# Fitting a minibinder to the strands and loop of ribosomal protein uL18

The surface this binder covers is a patch of β-strands and a connecting loop, with exposed tyrosines amid polar and positively charged side chains. It belongs to the large ribosomal subunit protein uL18 of Candidatus Gottesmanbacteria. All structures here are computed, and every effect on binding is a judgment drawn from a predicted interface, not a measurement.

Target sequence: MFGKLTKRQLQSKRKKRVRARISGTKDRPRLSISKTNYALYAQLIDDTKHAVFCGFTVKGKNITAAKKLGDVIIKETLKRKIKSVVFDRSANRYHGVVKQIADTIRAGGIKL

Starting binder, 65 residues: GPPEYPRPPGEPSPEEELEKILRMVRNGEYEMAREIALIIREEMPDRELGEEIFRRVMAAIAAAQ

This is the structural model for those sequences.
Amino acid sequence: MFGKLTKRQLQSKRKKRVRARISGTKDRPRLSISKTNYALYAQLIDDTKHAVFCGFTVKGKNITAAKKLGDVIIKETLKRKIKSVVFDRSANRYHGVVKQIADTIRAGGIKL
Amino acid sequence: GPPEYPRPPGEPSPEEELEKILRMVRNGEYEMAREIALIIREEMPDRELGEEIFRRVMAAIAAAQ
Repeated sequence: MFGKLTKRQLQSKRKKRVRARISGTKDRPRLSISKTNYALYAQLIDDTKHAVFCGFTVKGKNITAAKKLGDVIIKETLKRKIKSVVFDRSANRYHGVVKQIADTIRAGGIKL
Repeated sequence: GPPEYPRPPGEPSPEEELEKILRMVRNGEYEMAREIALIIREEMPDRELGEEIFRRVMAAIAAAQ
């Protein structure tokens, strides 16, 4: 007889499934966005090889920095002929700076 | 004065930031680790701490190569 899952167990199971869906490949890499106290950075990740094959850093954490980060990501993804990425906002809310990065990348023709 | 406040959510401590950068070094991401460490040294108001973080990152890069 199967036991009933608690609320915490159900939440943990849901979080595990979400992480499993955020997985990048060579042709559709995972774009991981991170913030430090003084900078924004991003990584293009091939999860099948557990490899970061490209990284980007910009000074600052404002909207201008977000646009600049988006621009350098567009240039590199186009150079590598990457047409889409898996957007991984990590623990960041999809608002402000993180949203601006995504919007800039979309405007550059990259599918998120 | 008010009591000590917990650190705001979503803002890493200097120690947490350093560990993230050192993880980059362990993963072979030397250029990114160096760039972030330079920004921290430039921007951190606590200059002594910023310099210490930079030195530790550069030492880790040297040791990994």

The binder's first helix meets the target's Thr36, Asn37 and Tyr41, while its second lies across the target's Tyr38, Tyr41 and Lys59. Each mutant is made from, and compared with, the baseline, meaning the best design so far.

## The helices facing the target's Asn37 and Tyr41

The first mutant has histidine in place of Glu17 and phenylalanine in place of Ile36, and is predicted to weaken binding. In the baseline, Glu17 hydrogen-bonds to the backbone of the target's Asn37, and Ile36 rests on the target's Tyr41. The mutant has no reliable placement, so the loss cannot be traced to either ring.

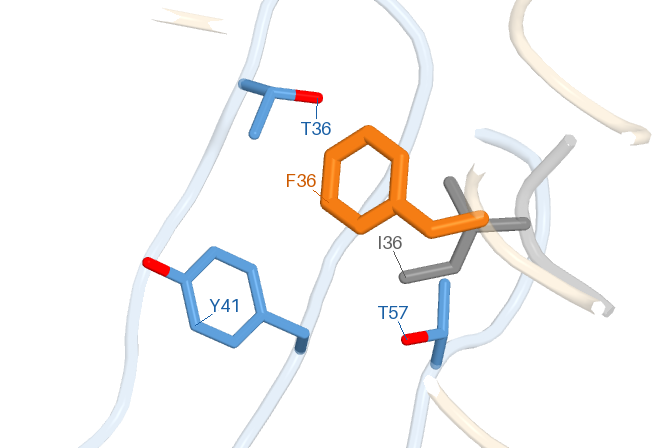
Phenylalanine in place of binder Ile36, near Thr36, Tyr41 and Thr57, with the old side chain gray, the new one orange and target residues blue. These views use one predicted model apiece and draw its polar contacts as dashes; the description keeps to bonds found in a majority of the models.

Methionine in place of Glu17, tyrosine in place of Lys20, leucine in place of Met32 and asparagine in place of Glu43 together weaken predicted binding. The edits give up Glu17's side-chain hydrogen bond and Glu43's salt bridge to the target's Lys59, and reshape the residue lying against the target's Tyr41, Gln43 and Gly55. With the docking uncertain, none can be singled out.

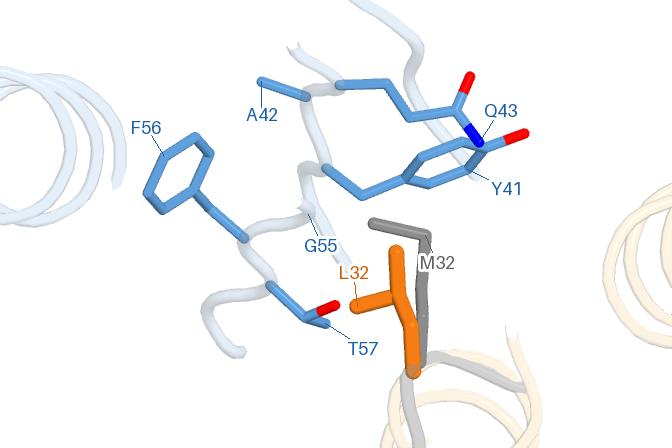
Leucine in place of binder Met32, overlaid on the baseline pose near the target's Tyr41, Gln43 and Gly55.

Isoleucine in place of Lys20, on its own, is predicted to weaken binding. The lysine only grazes the target's Lys35 and Tyr41, and the mutant yields no trustworthy complex, so the contacts offer no explanation.

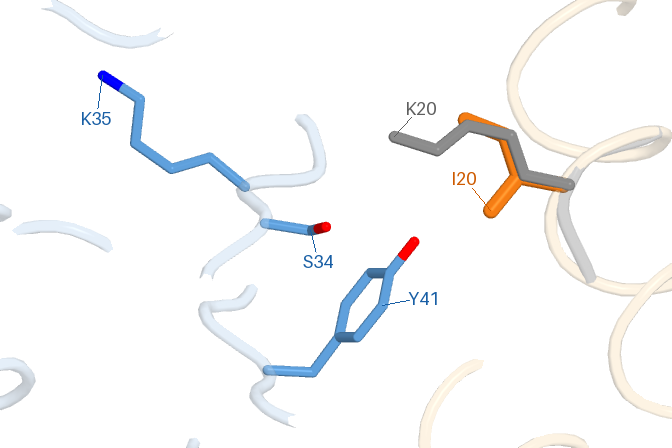
Isoleucine in place of binder Lys20, overlaid on the baseline pose near the target's Ser34, Lys35 and Tyr41.

With threonine in place of Glu17 and phenylalanine in place of Met24, binding is again expected to weaken. Threonine may fall short of the target's Asn37, or a rigid ring may suit the target's Tyr41 less well than flexible methionine. No dependable structure emerges to test either idea.

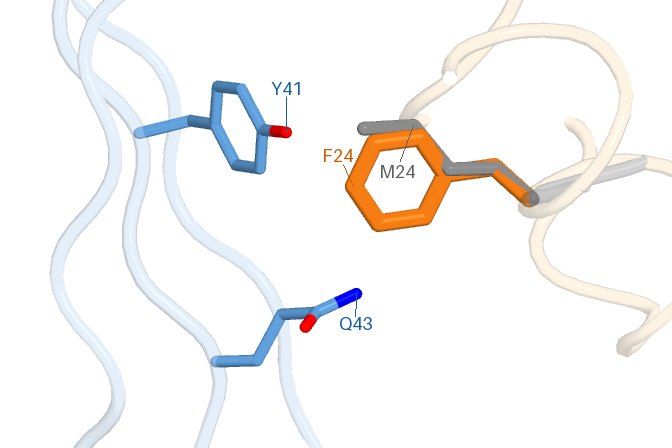
Phenylalanine in place of binder Met24, overlaid on the baseline pose near the target's Tyr41 and Gln43.

Aspartate in place of Glu17 is predicted to strengthen binding. Like glutamate, it sits against the target's Thr36 and Asn37 and hydrogen-bonds to the Asn37 backbone, but it also bonds to that residue's side chain. The shorter reach seems to position the carboxylate better against the loop. This mutant becomes the baseline.

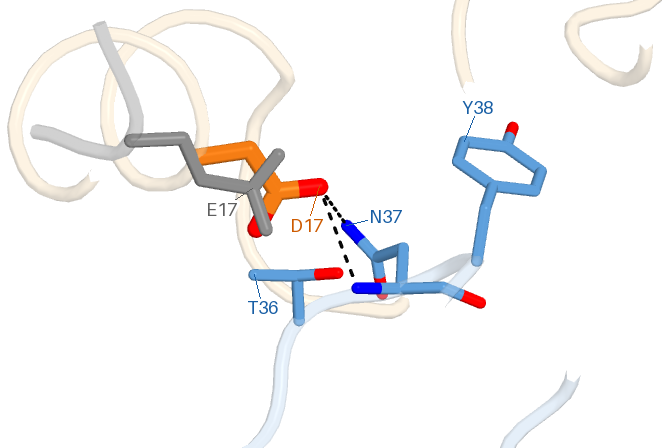
Aspartate in place of binder Glu17, beside the target's Thr36, Asn37 and Tyr38.

## Charged and polar contacts around the target's Lys59 and Lys35

Alanine in place of Glu42, with asparagine in place of Glu43, weakens predicted binding. Both glutamates form salt bridges with the target's Lys59. Alanine makes no lasting contact, while asparagine stays against the target's Tyr38 and Lys59 and hydrogen-bonds to the lysine. That neutral bond apparently cannot replace the lost charge pairing.

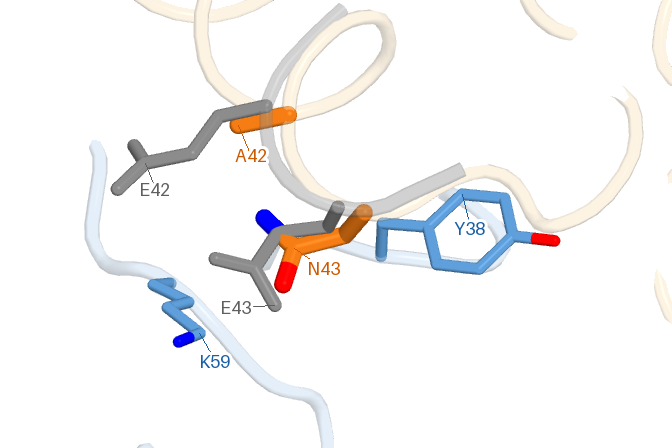
Alanine and asparagine in place of binder Glu42 and Glu43, near the target's Tyr38 and Lys59.

Tyrosine in place of Lys20 is predicted to weaken binding sharply. In this baseline, the lysine donates a hydrogen bond to the backbone of the target's Lys35. A bulky ring may fit that space poorly, though the mutant's position is too uncertain to show it.

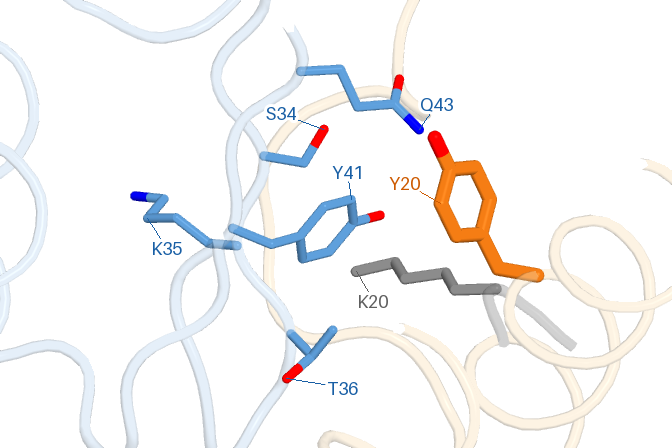
Tyrosine in place of binder Lys20, near the target's Lys35, Thr36 and Tyr41.

For tyrosine in place of Ile36 and glutamine in place of Glu43, the prediction is much weaker binding. Ile36 nestles against the target's Tyr41 and Thr57, where a larger residue might be crowded, and glutamine cannot keep the salt bridge to the target's Lys59. Either could matter, and no convincing complex is found.

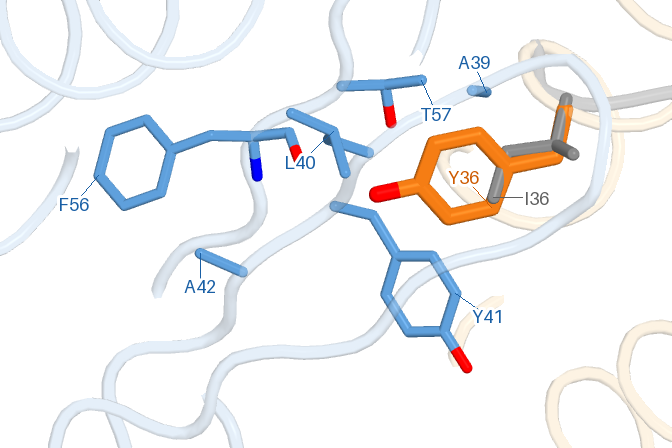
Tyrosine in place of binder Ile36, overlaid on the baseline pose near the target's Ala39, Tyr41 and Thr57.

Asparagine in place of Asp17 is expected to weaken binding greatly. The hydrogen bonds to the target's Asn37 can no longer be confirmed, because the binder has no clear placement. The side chains are nearly the same size, which suggests that the carboxylate's charge, or its ability to accept bonds at both oxygens, matters as well as length.

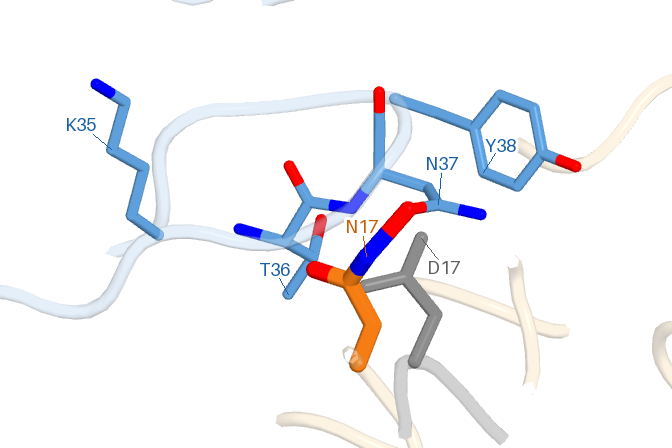
Asparagine in place of binder Asp17, beside the target's Thr36, Asn37 and Tyr38.

## Beside the target's Tyr38 and Gln43

Leucine in place of Ile40, in the second helix, is predicted to weaken binding. Yet leucine leans on the target's Tyr38, which isoleucine only brushes. The contacts do not account for this result, and closer packing need not mean a better design.

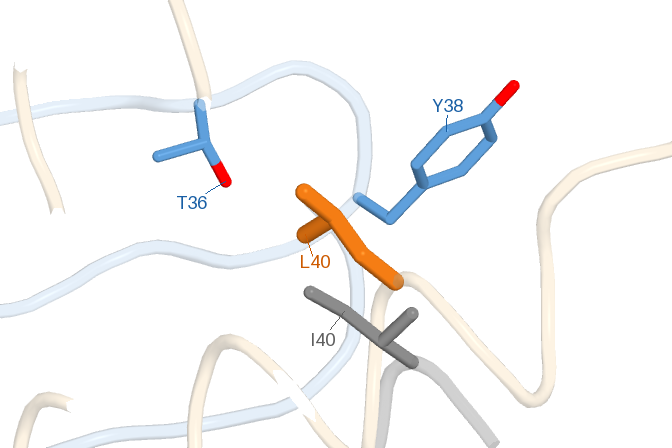
Leucine in place of binder Ile40, near the target's Thr36 and Tyr38.

Glutamine in place of Glu29 and histidine in place of Ile40 are predicted to strengthen binding greatly. Glutamine, in the loop between the helices, keeps glutamate's hydrogen bond to the target's Gln43 and its contact with the target's Val52. Histidine lies against the target's Tyr38 and hydrogen-bonds to the target's Thr36, while the binder's Pro45 loses touch with Tyr38. A ring that both packs and bonds is a plausible source of the gain, but neither edit is tested alone. Both enter the baseline.

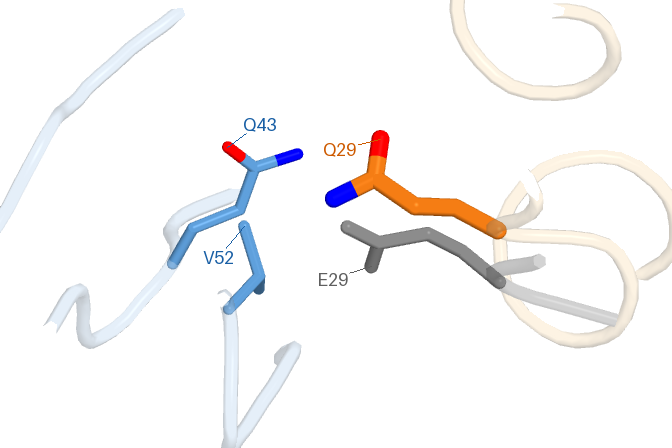
Glutamine in place of binder Glu29, beside the target's Gln43 and Val52.

## The binder's N-terminal loop and neighboring helix

Glutamate in place of Pro8 leaves predicted binding about the same. Neither residue holds a contact with the target, so the added charge has no steady partner.

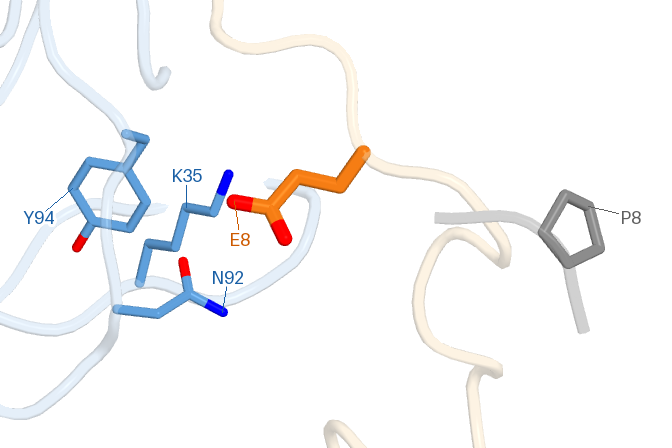
Glutamate in place of binder Pro8, with the old binder overlaid on the new pose, near the target's Lys35, Asn92 and Tyr94.

A mutant with lysine in place of Pro12, serine in place of Asp17, histidine in place of Lys20 and valine in place of Ile39 is predicted to bind far more weakly. Lysine keeps the backbone bond to the target's Asn37 but not proline's packing, and serine only skims that residue. Valine loses the target's Ala39, and His40 loses its bond to the target's Thr36. His20 trades the target's Lys35 backbone for bonding and packing with Tyr41, while Met32 and Ile36 newly touch the target's Phe56 and Thr36, respectively. These gains apparently cannot offset the looser hold on the loop.

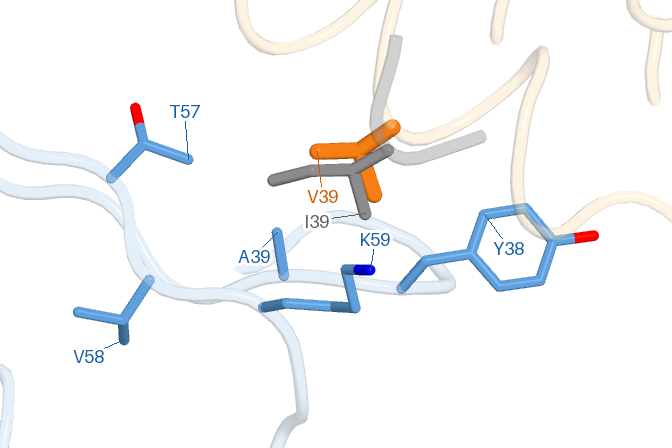
Valine in place of binder Ile39, near the target's Tyr38, Ala39 and Lys59.

Glutamate in place of both Pro6 and Pro8 makes little difference to predicted binding. These loop positions form no lasting target contact before or after.

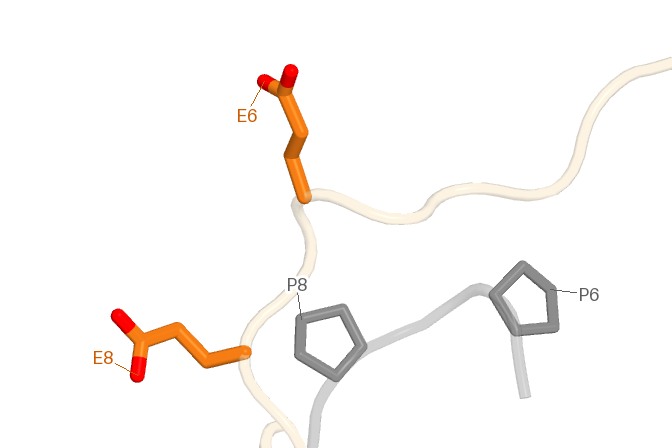
Glutamates in place of binder Pro6 and Pro8, with the old binder overlaid on the new pose and no target residue close enough to draw.

Alanine in place of Glu11 and serine in place of Asp17 are predicted to weaken binding severely, and the docking becomes unreliable. Glu11 only grazes the target's Asn37, whereas Asp17 hydrogen-bonds to it. Losing aspartate is the likelier cause, consistent with the earlier asparagine mutant.

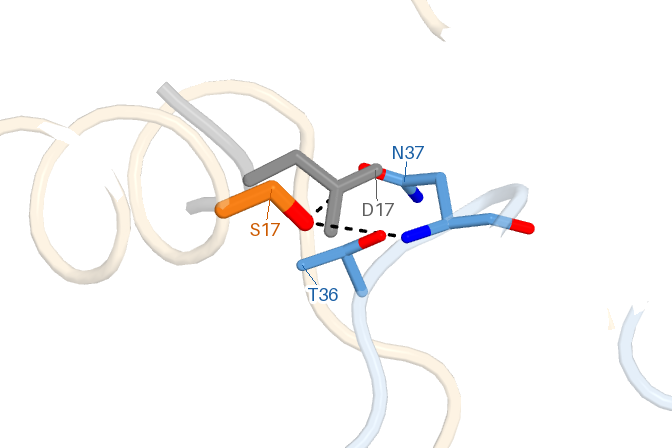
Serine in place of binder Asp17, near the target's Thr36 and Asn37.

With glutamate in place of Pro8 and tyrosine in place of Phe54, predicted binding is essentially unchanged. Glu8 just reaches the target's Arg93, and position 54, in the third helix, stays out of contact. New hydrogen bonds from Glu11 to the target's Tyr94 and from Gln29 to the target's Val52 backbone bring no evident benefit.

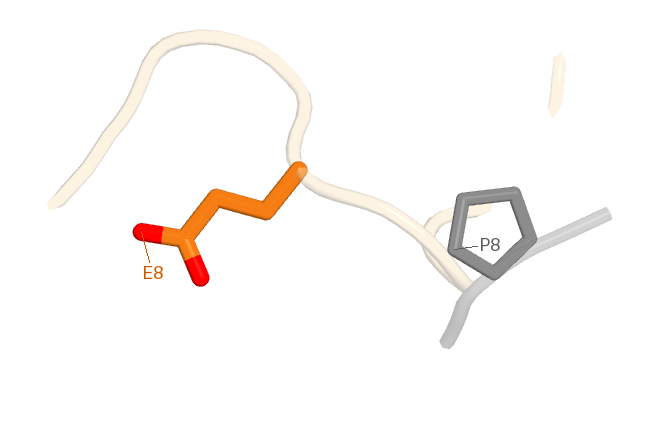
Glutamate in place of binder Pro8, with the old binder overlaid on the new pose and no target residue near enough to show.

Glutamate in place of Pro6, asparagine in place of Pro12, isoleucine in place of Lys20 and methionine in place of Ile21 are together predicted to strengthen binding. Positions 6 and 21 make no steady target contact, and Asn12 retains the backbone bond to the target's Asn37 without proline's packing. Ile20 gives up the bond to the target's Lys35 backbone and settles against the target's Thr36 and Tyr41. That nonpolar contact may help, but the same edit alone was unfavorable in the starting design, so any benefit seems to depend on its surroundings. The whole set joins the baseline.

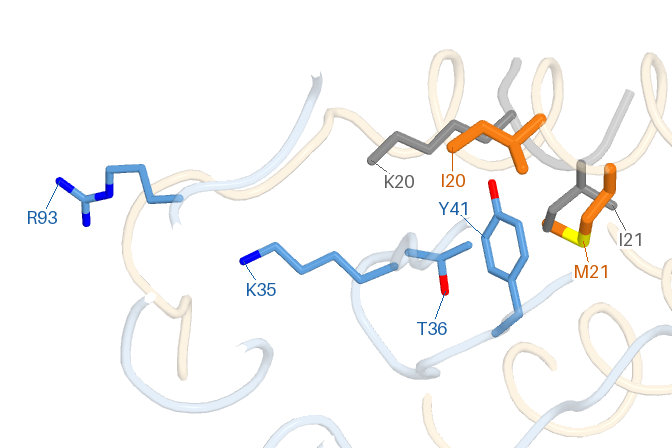
Isoleucine and methionine in place of binder Lys20 and Ile21, near the target's Lys35, Thr36, Tyr41 and Arg93.

Alanine in place of Pro8, glutamate in place of Asp17, arginine in place of Glu19 and valine in place of Leu49 weaken predicted binding. Of these positions, only 17 holds the target, and glutamate drops the bond to the side chain of the target's Asn37. Ile20's packing and His40's hydrogen bond to the target's Thr36 also vanish, although Ile36 and His40 now press against it. The result fits the earlier preference for aspartate without isolating it.

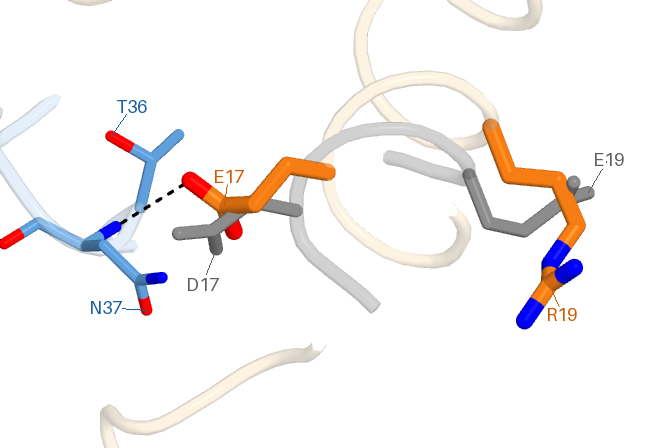
Glutamate and arginine in place of binder Asp17 and Glu19, near the target's Thr36 and Asn37.

## The interface as a whole

The best design carries Glu6, Asn12, Asp17, Ile20, Met21, Gln29 and His40. Its modelled interface is confident, and it is predicted to bind far more strongly than the start.

Final binder: GPPEYERPPGENSPEEDLEIMLRMVRNGQYEMAREIALIHREEMPDRELGEEIFRRVMAAIAAAQ

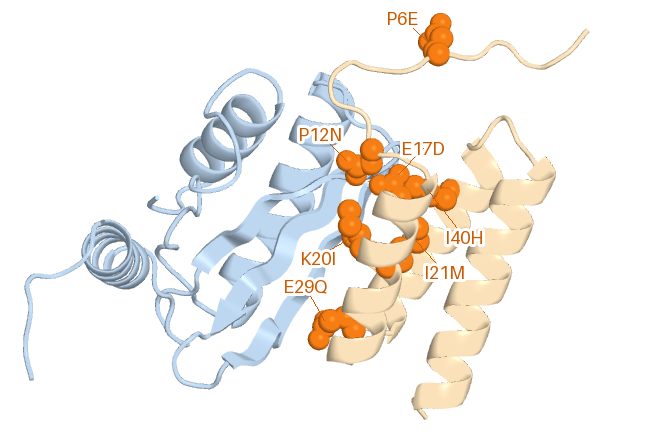
The final complex, with the target pale blue, the binder pale orange and side chains that differ from the start as orange spheres.

The predictions favor precise hydrogen bonding to the target's loop. Aspartate at binder position 17, holding the target's Asn37, has the clearest support, and even glutamate or asparagine does worse. Position 12 bonds through its backbone, with either proline or asparagine. Histidine at 40, spanning the target's Thr36 and Tyr38, is favored in company with glutamine at 29, whereas leucine at 40 is not.

Over the strands, the favored design covers the target's Tyr41 with the nonaromatic, hydrophobic Ile20, Met24, Met32 and Ile36. Its Ile39 and Met44 rest on the target's Tyr38, and glutamates at 42 and 43 pair with the target's Lys59.

The predictions argue against tyrosine at 20 and against neutralizing that glutamate pair. They also discourage aromatic rings at 24 and 36, though these appear only alongside other edits. Acidic residues at positions 6 and 8 show little predicted effect of their own.